The target is an ArnR1-like winged helix-turn-helix domain-containing protein from Methanosarcinales, possibly a single domain of it.

Target sequence: MRDLIITSNRNYNGDILRKDRSRWEIVQDLLKVTKEEKKVKKTRIMQGAYLDWRNFQRYFVFLLEEGLIENCDSNCYEITKRGEELIRRLDQVDEILNRKV

Starting nanobody, numbered sequentially along the chain: QVQLQESGGGLVQPGGSLRLSCAASGTTSSLRIYGWYRQAPGKERELVASIYSSGRLKYAESVEGRFTISRDNVKNTLYLQMNSLKPEDTAMYYCRDQLTDSWGQGTQVTVSS

A model of the two together, with the target as the first chain:
């Protein structure tokens, strides 16, 4: 497994690296990119979360509709307080679930 | 493809009121996430107010308490009620579909004595 990942970024283990993240992992990644870059263009959010255009559009609509991100002035997006709160809650869930030994 | 047409701009004295309308047509069946923006001469376009599908509203600090955004889903029309107008509210006002990044042509609001 590890050797295949190391030797093929686009091969069989590129499929593992491109395995569907859970919906909430993708949302978490999108929100973190938006938070870190502040006042960020749509294309930068897509690129930073490693999504293709079609998948990105679905999640982007969801983020705006739920008020997790919002437009800033003319051509940018920024995270909302709701979006930051969601990051915190998802991080707490991840911490609990990943503490197992 | 959504098409947006603003109306209702004009000349008004300080302290006056105007109501802007934005008619949406095309492939949309209802208003989802829309906003009013404005651009004063020599300034960048700024957000004035947004309305989300949930009914959540957002206002710029400079207009809160004076402006009210609303929508009529039957008429597919977005409104901006502007009260207690000030000279600094003078600008071209645009509506925008924030999901598709579609803009209207704008309507001029001028507040002067």
């Amino acid at each position: 497994m590890r050797d295949l990942i190391i030797t093929s970024n686009r091969n069989y283990n590129g499929d593992i690296l491109r395995k569907d993240r859970s919906r909430w992992e993708i949302v978490q990644d999108l929100l973190k990119v938006t938070k870190e870059e502040k006042k960020v263009k749509k294309t930068r959010i897509m690129q930073g979360a490693y999504l293709d255009w079609r998948n990105f559009q679905r999640y982007f609509v969801f983020l705006l509709e739920e008020g997790l991100i919002e437009n800033c002035d003319s051509n940018c997006y920024e995270i909302t307080k709701r979006g930051e709160e969601l990051i915190r809650r998802l991080d707490q869930v991840d911490e609990i679930l990943n503490r197992k030994v | 493809q959504v098409q947006l047409q603003e109306s209702g701009g004009g000349l008004v004295q300080p302290g006056g009121s105007l109501r802007l309308s934005c008619a949406a047509s095309g492939t949309t069946s209802s208003l989802r996430i829309y906003g009013w923006y404005r651009q004063a001469p020599g300034k960048e376009r700024e957000l004035v107010a947004s309305i989300y599908s949930s009914g959540r509203l957002k206002y710029a600090e400079s207009v809160e308490g004076r402006f009210t955004i609303s929508r009529d889903n039957v008429k597919n029309t977005l409104y901006l009620q502007m009260n207690s107008l000030k000279p600094e509210d003078t600008a071209m006002y645009y509506c925008r579909d924030q999901l598709t990044d579609s803009w209207g042509q704008g309507t001029q609001v001028t507040v002067s004595s």

All structures and binding effects described here are computed predictions, and none is an experimental measurement.

## Round 1: position 33

With threonine in place of Ile33 in the binder's CDR1, the design ranks worse than the starting nanobody. Neither version can be placed on the target with confidence, so there are no reliable contacts to explain the difference. Isoleucine stays.

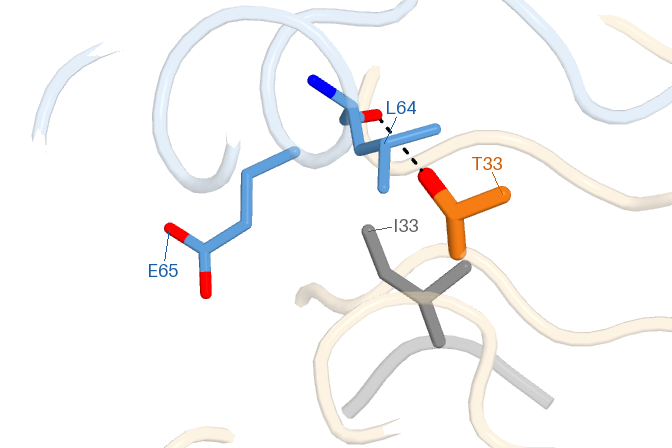
Threonine in place of Ile33 near target Leu64 and Glu65, with the old side chain gray, the new one orange and target residues blue. In every panel, a dashed line is a polar contact in that particular model; the description keeps to bonds found in a majority of the models.

## Round 2: position 33

Tyrosine in place of the binder's Ile33 brings a large predicted gain. The nanobody now settles into a defined pose, with Tyr33 resting against target Leu64 and hydrogen-bonding to both the backbone and side chain of target Asn71. Tyrosine probably suits this spot because its ring covers a nonpolar helix residue while its hydroxyl reaches a polar strand. This becomes the best design so far.

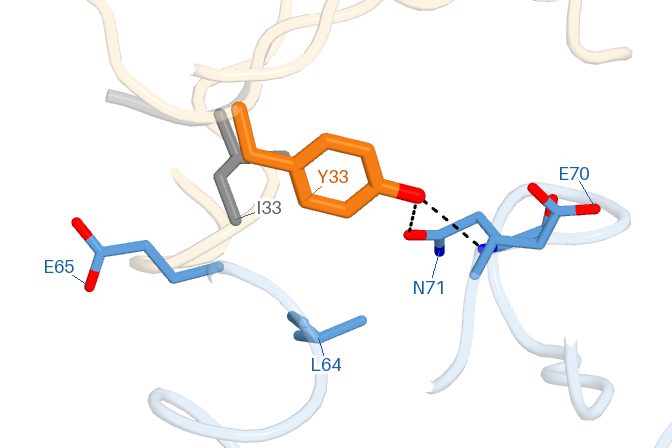
Tyrosine in place of Ile33, with target Leu64, Glu65, Glu70 and Asn71.

## Round 3: position 99

The modelled interaction gets stronger with glycine in place of Leu99 in CDR3. Leucine lay against target Leu64 and Glu65, whereas glycine only grazes them and Val61. Binder Tyr33 gains contact with Glu65, although binder Asp97 moves near that same negative charge and binder Lys58 loses its hydrogen bond to the target's Asn71 backbone.

These contacts do not readily explain the gain; leucine's shape may have been an awkward fit. Gly99 is carried forward.

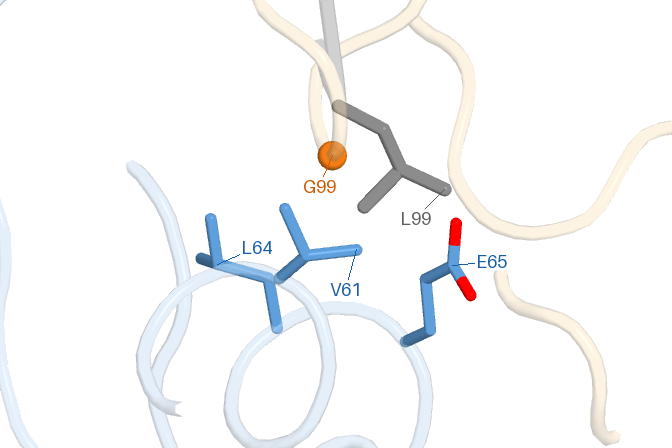
Glycine in place of Leu99, with target Val61, Leu64 and Glu65.

## Round 4: positions 98 and 101

Histidine in place of Gln98 and tyrosine in place of Asp101, both in CDR3, produce a large predicted loss. Gln98 lightly touched target Leu64 and Asn71, and Asp101 formed a salt bridge with target Lys42. The variant has no dependable pose. Losing the charge pair could matter, but the effects cannot be separated, and both changes are dropped.

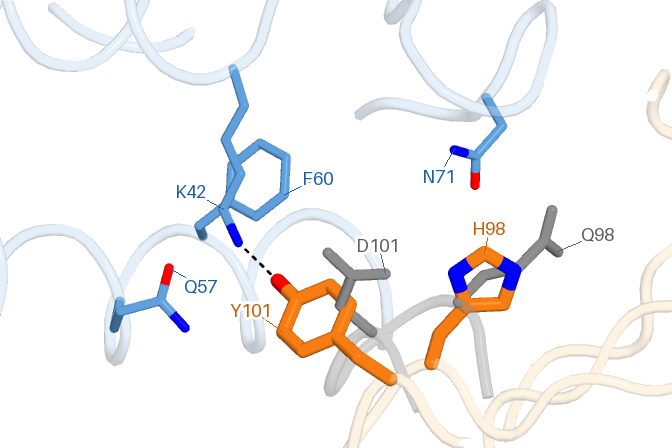
Histidine in place of Gln98 and tyrosine in place of Asp101, with target Lys42, Gln57, Phe60 and Asn71.

## Round 5: positions 52 and 53

In CDR2, histidine in place of Tyr52 together with arginine in place of Ser53 ranks better. Tyr52 touched and hydrogen-bonded to target Glu70. His52 instead sits against target Gly67 and hydrogen-bonds to the backbone of Leu64, Glu65 and Gly67, where a helix ends. Arg53 keeps serine's bond to the target's Glu65 backbone and adds a salt bridge with Glu66.

Elsewhere, binder Leu47 shifts from target Asn71 to Asp73, and binder Tyr33 gives up its Glu65 contact and its bond to the Asn71 side chain. A compact hydrogen-bond donor and a positive charge both plausibly suit this acidic helix end, though neither can be credited alone. Both join the best design so far.

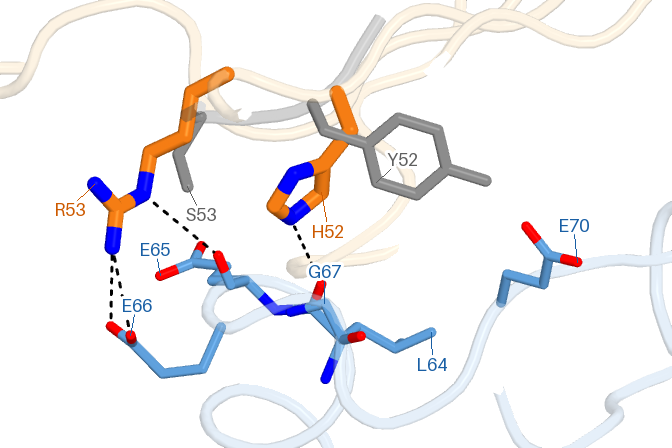
Histidine in place of Tyr52 and arginine in place of Ser53, with target Leu64, Glu65, Glu66, Gly67 and Glu70.

## Round 6: positions 33 and 96

Putting isoleucine in place of Tyr33 and methionine in place of Arg96 in CDR3 makes the modelled interaction much weaker. Tyr33 lay against target Leu64 and Glu70 and bonded to the Asn71 backbone, while Arg96 touched target Ser74 and bonded to its backbone. Neither new side chain can form such hydrogen bonds, which may be why the pose becomes uncertain. The pair is discarded.

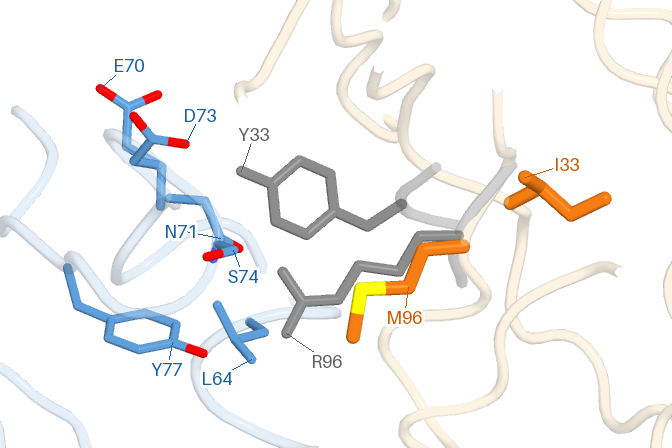
Isoleucine in place of Tyr33 and methionine in place of Arg96, laid onto the earlier pose, with target Leu64, Glu70, Asn71 and Ser74.

## Round 7: position 33

Phenylalanine in place of the binder's Tyr33 ranks far worse, and the nanobody no longer docks convincingly. The change keeps the ring and removes only the hydroxyl, which suggests that the hydrogen bond to the target's Asn71 backbone helps fix the pose. Tyrosine remains.

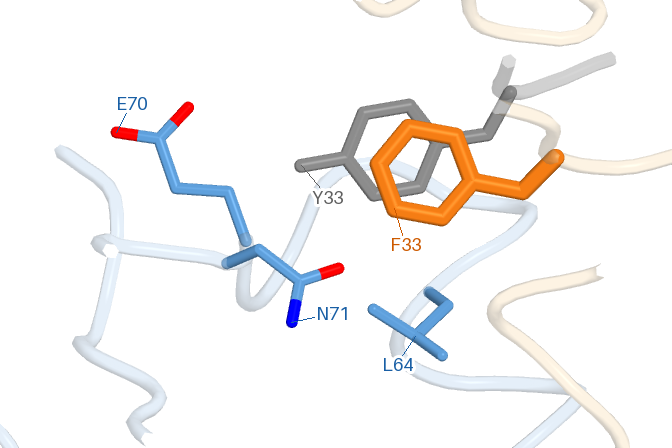
Phenylalanine in place of Tyr33, with target Leu64, Glu70 and Asn71.

## Round 8: position 98

A predicted loss follows from glutamate in place of the binder's Gln98. Glutamate keeps glutamine's contact with target Asn71 and adds a hydrogen bond to it. Binder Tyr37 also meets target Asp73, and binder Asp97 is no longer close to target Glu65.

The contacts look favorable and so do not account for the result. Extra negative charge may be costly beside such an acidic surface. Gln98 is retained.

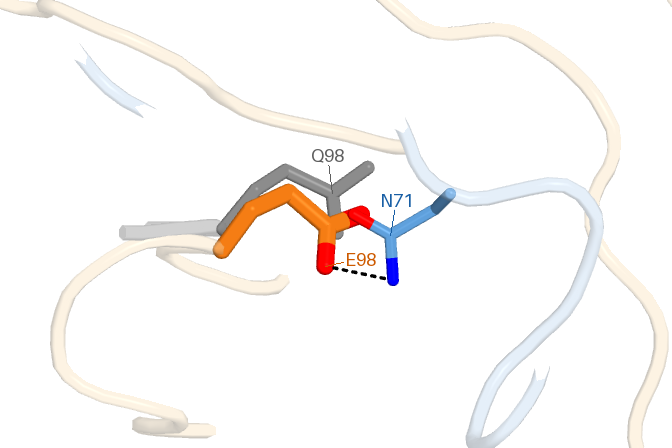
Glutamate in place of Gln98, with target Asn71.

## Round 9: position 32

With tyrosine in place of Arg32 in CDR1, the ranking is about the same. Arginine both leans on target Glu65 and forms a salt bridge with it, while tyrosine keeps only the close contact. The charge pair therefore seems dispensable, perhaps because water competes for it. The best design so far keeps Arg32.

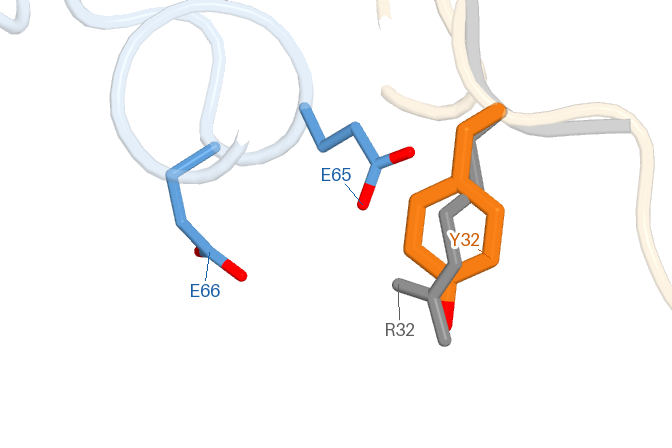
Tyrosine in place of Arg32, with target Glu65 and Glu66.

## Round 10: positions 28 and 32

Isoleucine in place of Thr28 and lysine in place of Arg32, both in CDR1, leave the modelled interaction essentially unchanged. Position 28 makes no lasting contact with the target in either form. Lysine, also long and positive, reproduces arginine's contact and salt bridge with target Glu65. Neither change is adopted.

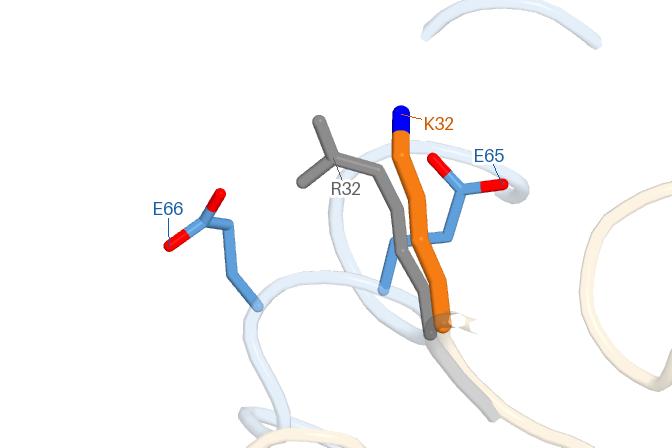
Lysine in place of Arg32, with target Glu65 and Glu66.

## Round 11: position 96

The design ranks far worse with asparagine in place of the binder's Arg96. Arginine reached target Ser74, in a loop, touching it and hydrogen-bonding to its backbone; with asparagine, no trustworthy pose emerges. Asparagine can donate hydrogen bonds but is short and uncharged, so reach, charge or both probably matter. Arg96 stays.

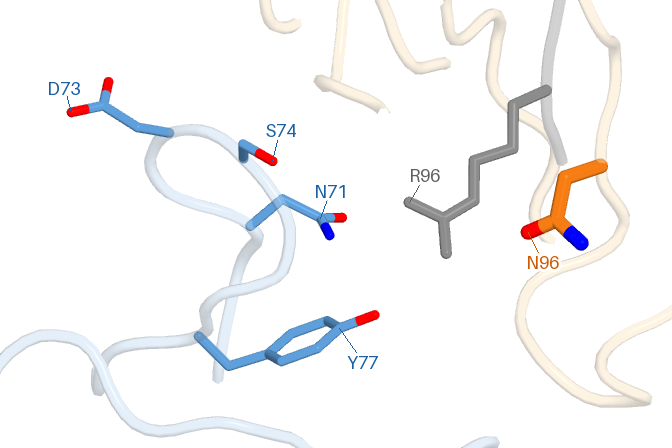
Asparagine in place of Arg96, with target Asn71, Asp73, Ser74 and Tyr77.

## Round 12: position 33

Arginine in place of the binder's Tyr33 causes a large predicted loss and leaves the binding position unresolved. Although a positive charge might seem apt near target Glu70, a flexible arginine probably cannot substitute for a rigid ring that covers target Leu64 and aims a hydroxyl at Asn71. The change is set aside.

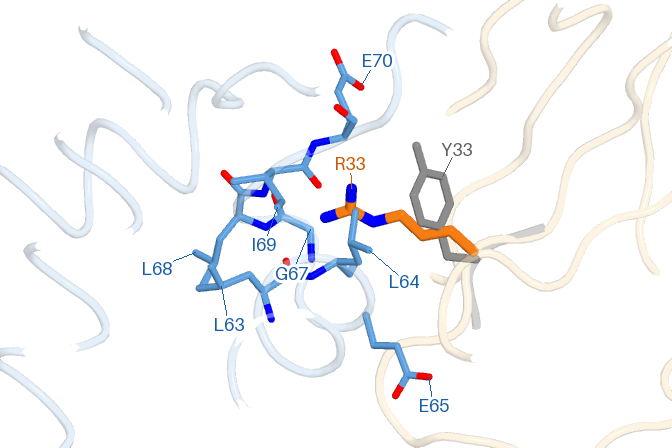
Arginine in place of Tyr33, laid onto the earlier pose, with target residues including Leu64, Glu65, Ile69 and Glu70.

## Round 13: position 100

Leucine in place of Thr100 in CDR3 makes little difference to the ranking. Threonine brushes target Glu65, and leucine just as lightly brushes target Val61. This position appears too peripheral for a larger nonpolar side chain to bury much surface. Threonine is kept.

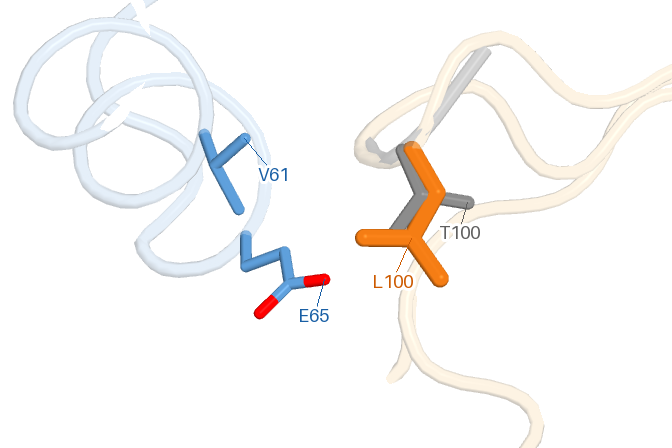
Leucine in place of Thr100, with target Val61 and Glu65.

## Round 14: positions 98 and 99

Asparagine in place of Gln98 with isoleucine in place of Gly99 makes the modelled interaction stronger. The binder's shorter Asn98 draws back from target Asn71, only skimming it and Leu64. Ile99 fits snugly against target Val61, Leu64 and Glu65, which glycine hardly reached. Binder Asp97 also ceases to sit near the like charge of Glu65.

Covering this partly nonpolar helix face is a plausible source of the gain, though the two changes are not separated. Since leucine did worse than glycine earlier, shape or the neighboring residues probably matter as well as hydrophobicity. Both changes enter the best design so far.

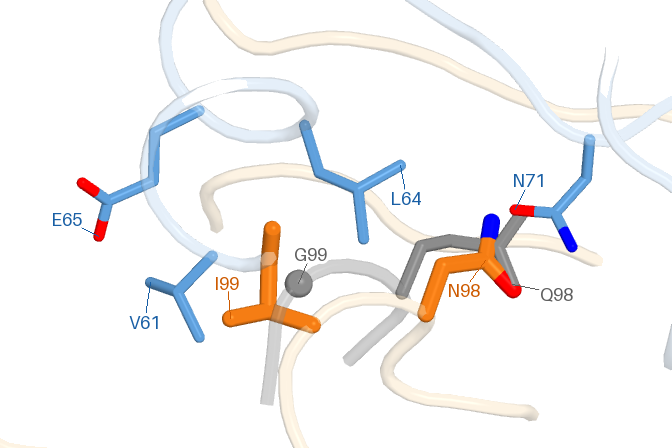
Asparagine in place of Gln98 and isoleucine in place of Gly99, with target Val61, Leu64, Glu65 and Asn71.

## Round 15: position 32

On its own, lysine in place of the binder's Arg32 yields no appreciable predicted gain or loss. Either residue lies along target Glu65 and pairs with its charge, reinforcing the impression that this position is tolerant. Arginine remains.

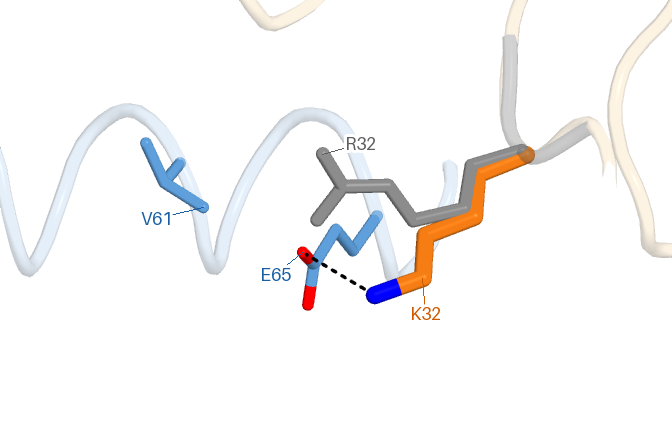
Lysine in place of Arg32, with target Val61 and Glu65.

## Round 16: position 52

The modelled interaction becomes much weaker with arginine in place of the binder's His52. Arginine still touches target Gly67 and bonds to the Leu64 backbone, but loses histidine's bonds to the Glu65 and Gly67 backbone. Binder Tyr33 parts from target Glu70 and Asn71, binder Tyr37 leaves target Ser74, and binder Arg56 comes up against the like charge of target Arg82.

A new salt bridge from binder Arg53 to target Glu65 does not compensate. The long side chain seems to displace the wider interface, and His52 is retained.

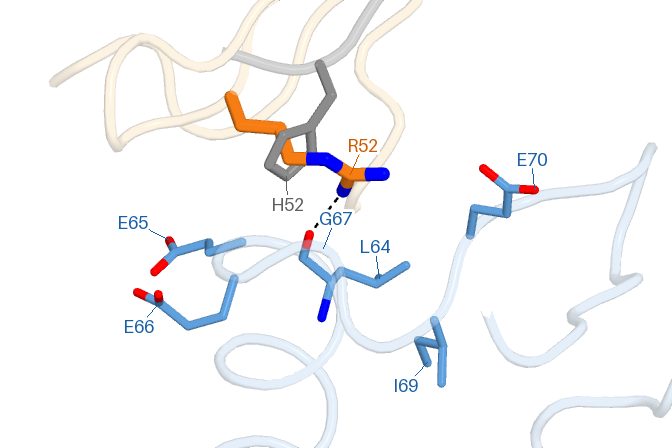
Arginine in place of His52, with target Leu64, Glu65, Glu66, Gly67, Ile69 and Glu70.

## Round 17: positions 56 and 99

Methionine in place of Arg56 in CDR2, combined with asparagine in place of Ile99, ranks far worse. Met56 touches target Glu70 and Thr80 but cannot keep arginine's salt bridge with Glu70. The polar Asn99 scarcely meets target Val61, Leu64 and Glu65, and binder Arg32 loses its close contact with Glu65. Either the missing charge pair or the uncovered helix face could be responsible. Neither change is kept.

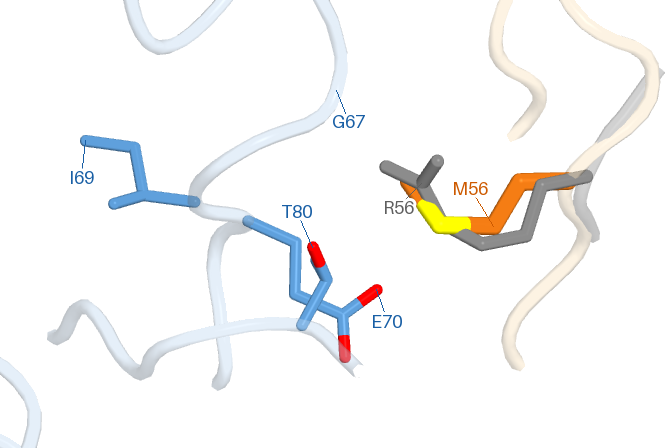
Methionine in place of Arg56, with target Gly67, Ile69, Glu70 and Thr80.

## Round 18: position 33

Now alongside Asn98 and Ile99, phenylalanine in place of the binder's Tyr33 gives a predicted loss. This time the pose holds: the ring still lies against target Leu64 and Glu70, and binder Asn98 moves against target Asn71. The hydrogen bond to the Asn71 backbone disappears, however, again pointing to the value of the hydroxyl. The altered CDR3 may soften the loss, but tyrosine stays.

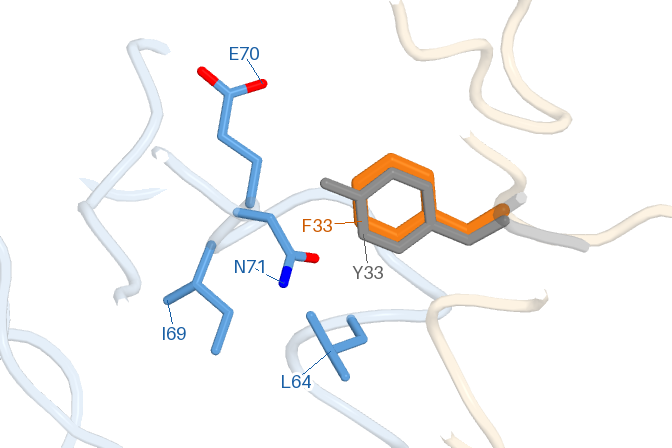
Phenylalanine in place of Tyr33, with target Leu64, Ile69, Glu70 and Asn71.

## Round 19: positions 52 and 96

Tyrosine in place of the binder's His52 and histidine in place of its Arg96 rank far worse, and the pose is no longer reliable. The replaced residues hydrogen-bonded to the target's backbone, His52 at Leu64, Glu65 and Gly67, and Arg96 at Ser74. Tyrosine was compatible with a defined pose earlier, so suspicion leans toward position 96, but this pair cannot settle it. Both changes are dropped.

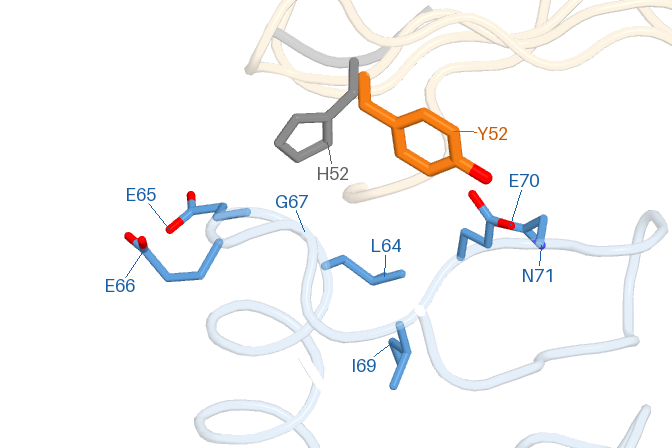
Tyrosine in place of His52, laid onto the earlier pose, with target residues including Leu64, Glu65, Gly67 and Glu70.

## What the predictions favor

The best design overall comes from round 14. It differs from the start by Tyr33, His52, Arg53, Asn98 and Ile99, ranks far better, and has a confidently modelled interface.

Final sequence: QVQLQESGGGLVQPGGSLRLSCAASGTTSSLRYYGWYRQAPGKERELVASIHRSGRLKYAESVEGRFTISRDNVKNTLYLQMNSLKPEDTAMYYCRDNITDSWGQGTQVTVSS

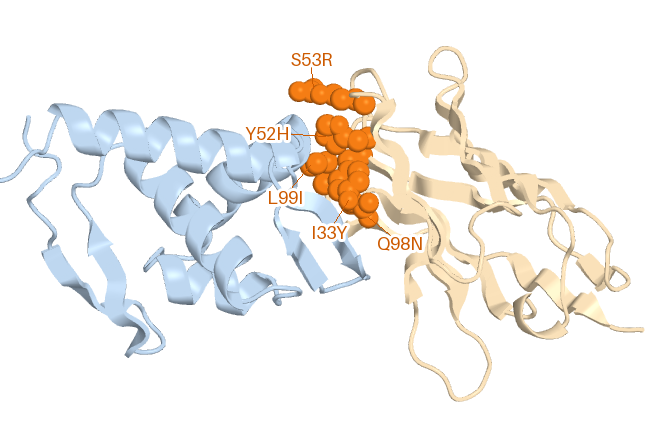
The whole final complex, with the target pale blue, the binder pale orange and side chains that differ from the start as orange spheres.

Against this target, the predictions favor side chains that hydrogen-bond to its backbone. The binder's Tyr33 has the clearest support, with a ring over target Leu64 and Glu70 and a hydroxyl for Asn71. Compact His52 fits the helix end around target Gly67, and long, positive Arg96 reaches target Ser74. Binder framework residues extend the interface, with Tyr37 and Trp103 against Ser74 and Leu47 at target Cys72 and Asp73.

The target's glutamates are met by positive binder residues: Arg53 at Glu66, Arg56 at Glu70, and Lys58 at Glu70 and Glu78, though none is tested alone. Isoleucine at binder position 99, paired with Asn98, suits the helix face at target Val61 and Leu64. Binder positions 28, 32 and 100 tolerate the changes tried.

The predictions argue against replacing the binder's Tyr33 or Arg96, placing arginine at 52 or glutamate at 98, and giving up Arg56 and Ile99 together. An added salt bridge or hydrogen bond is not enough by itself: the favored designs make such contacts while keeping the backbone hydrogen bonds of Tyr33, His52 and Arg96 intact.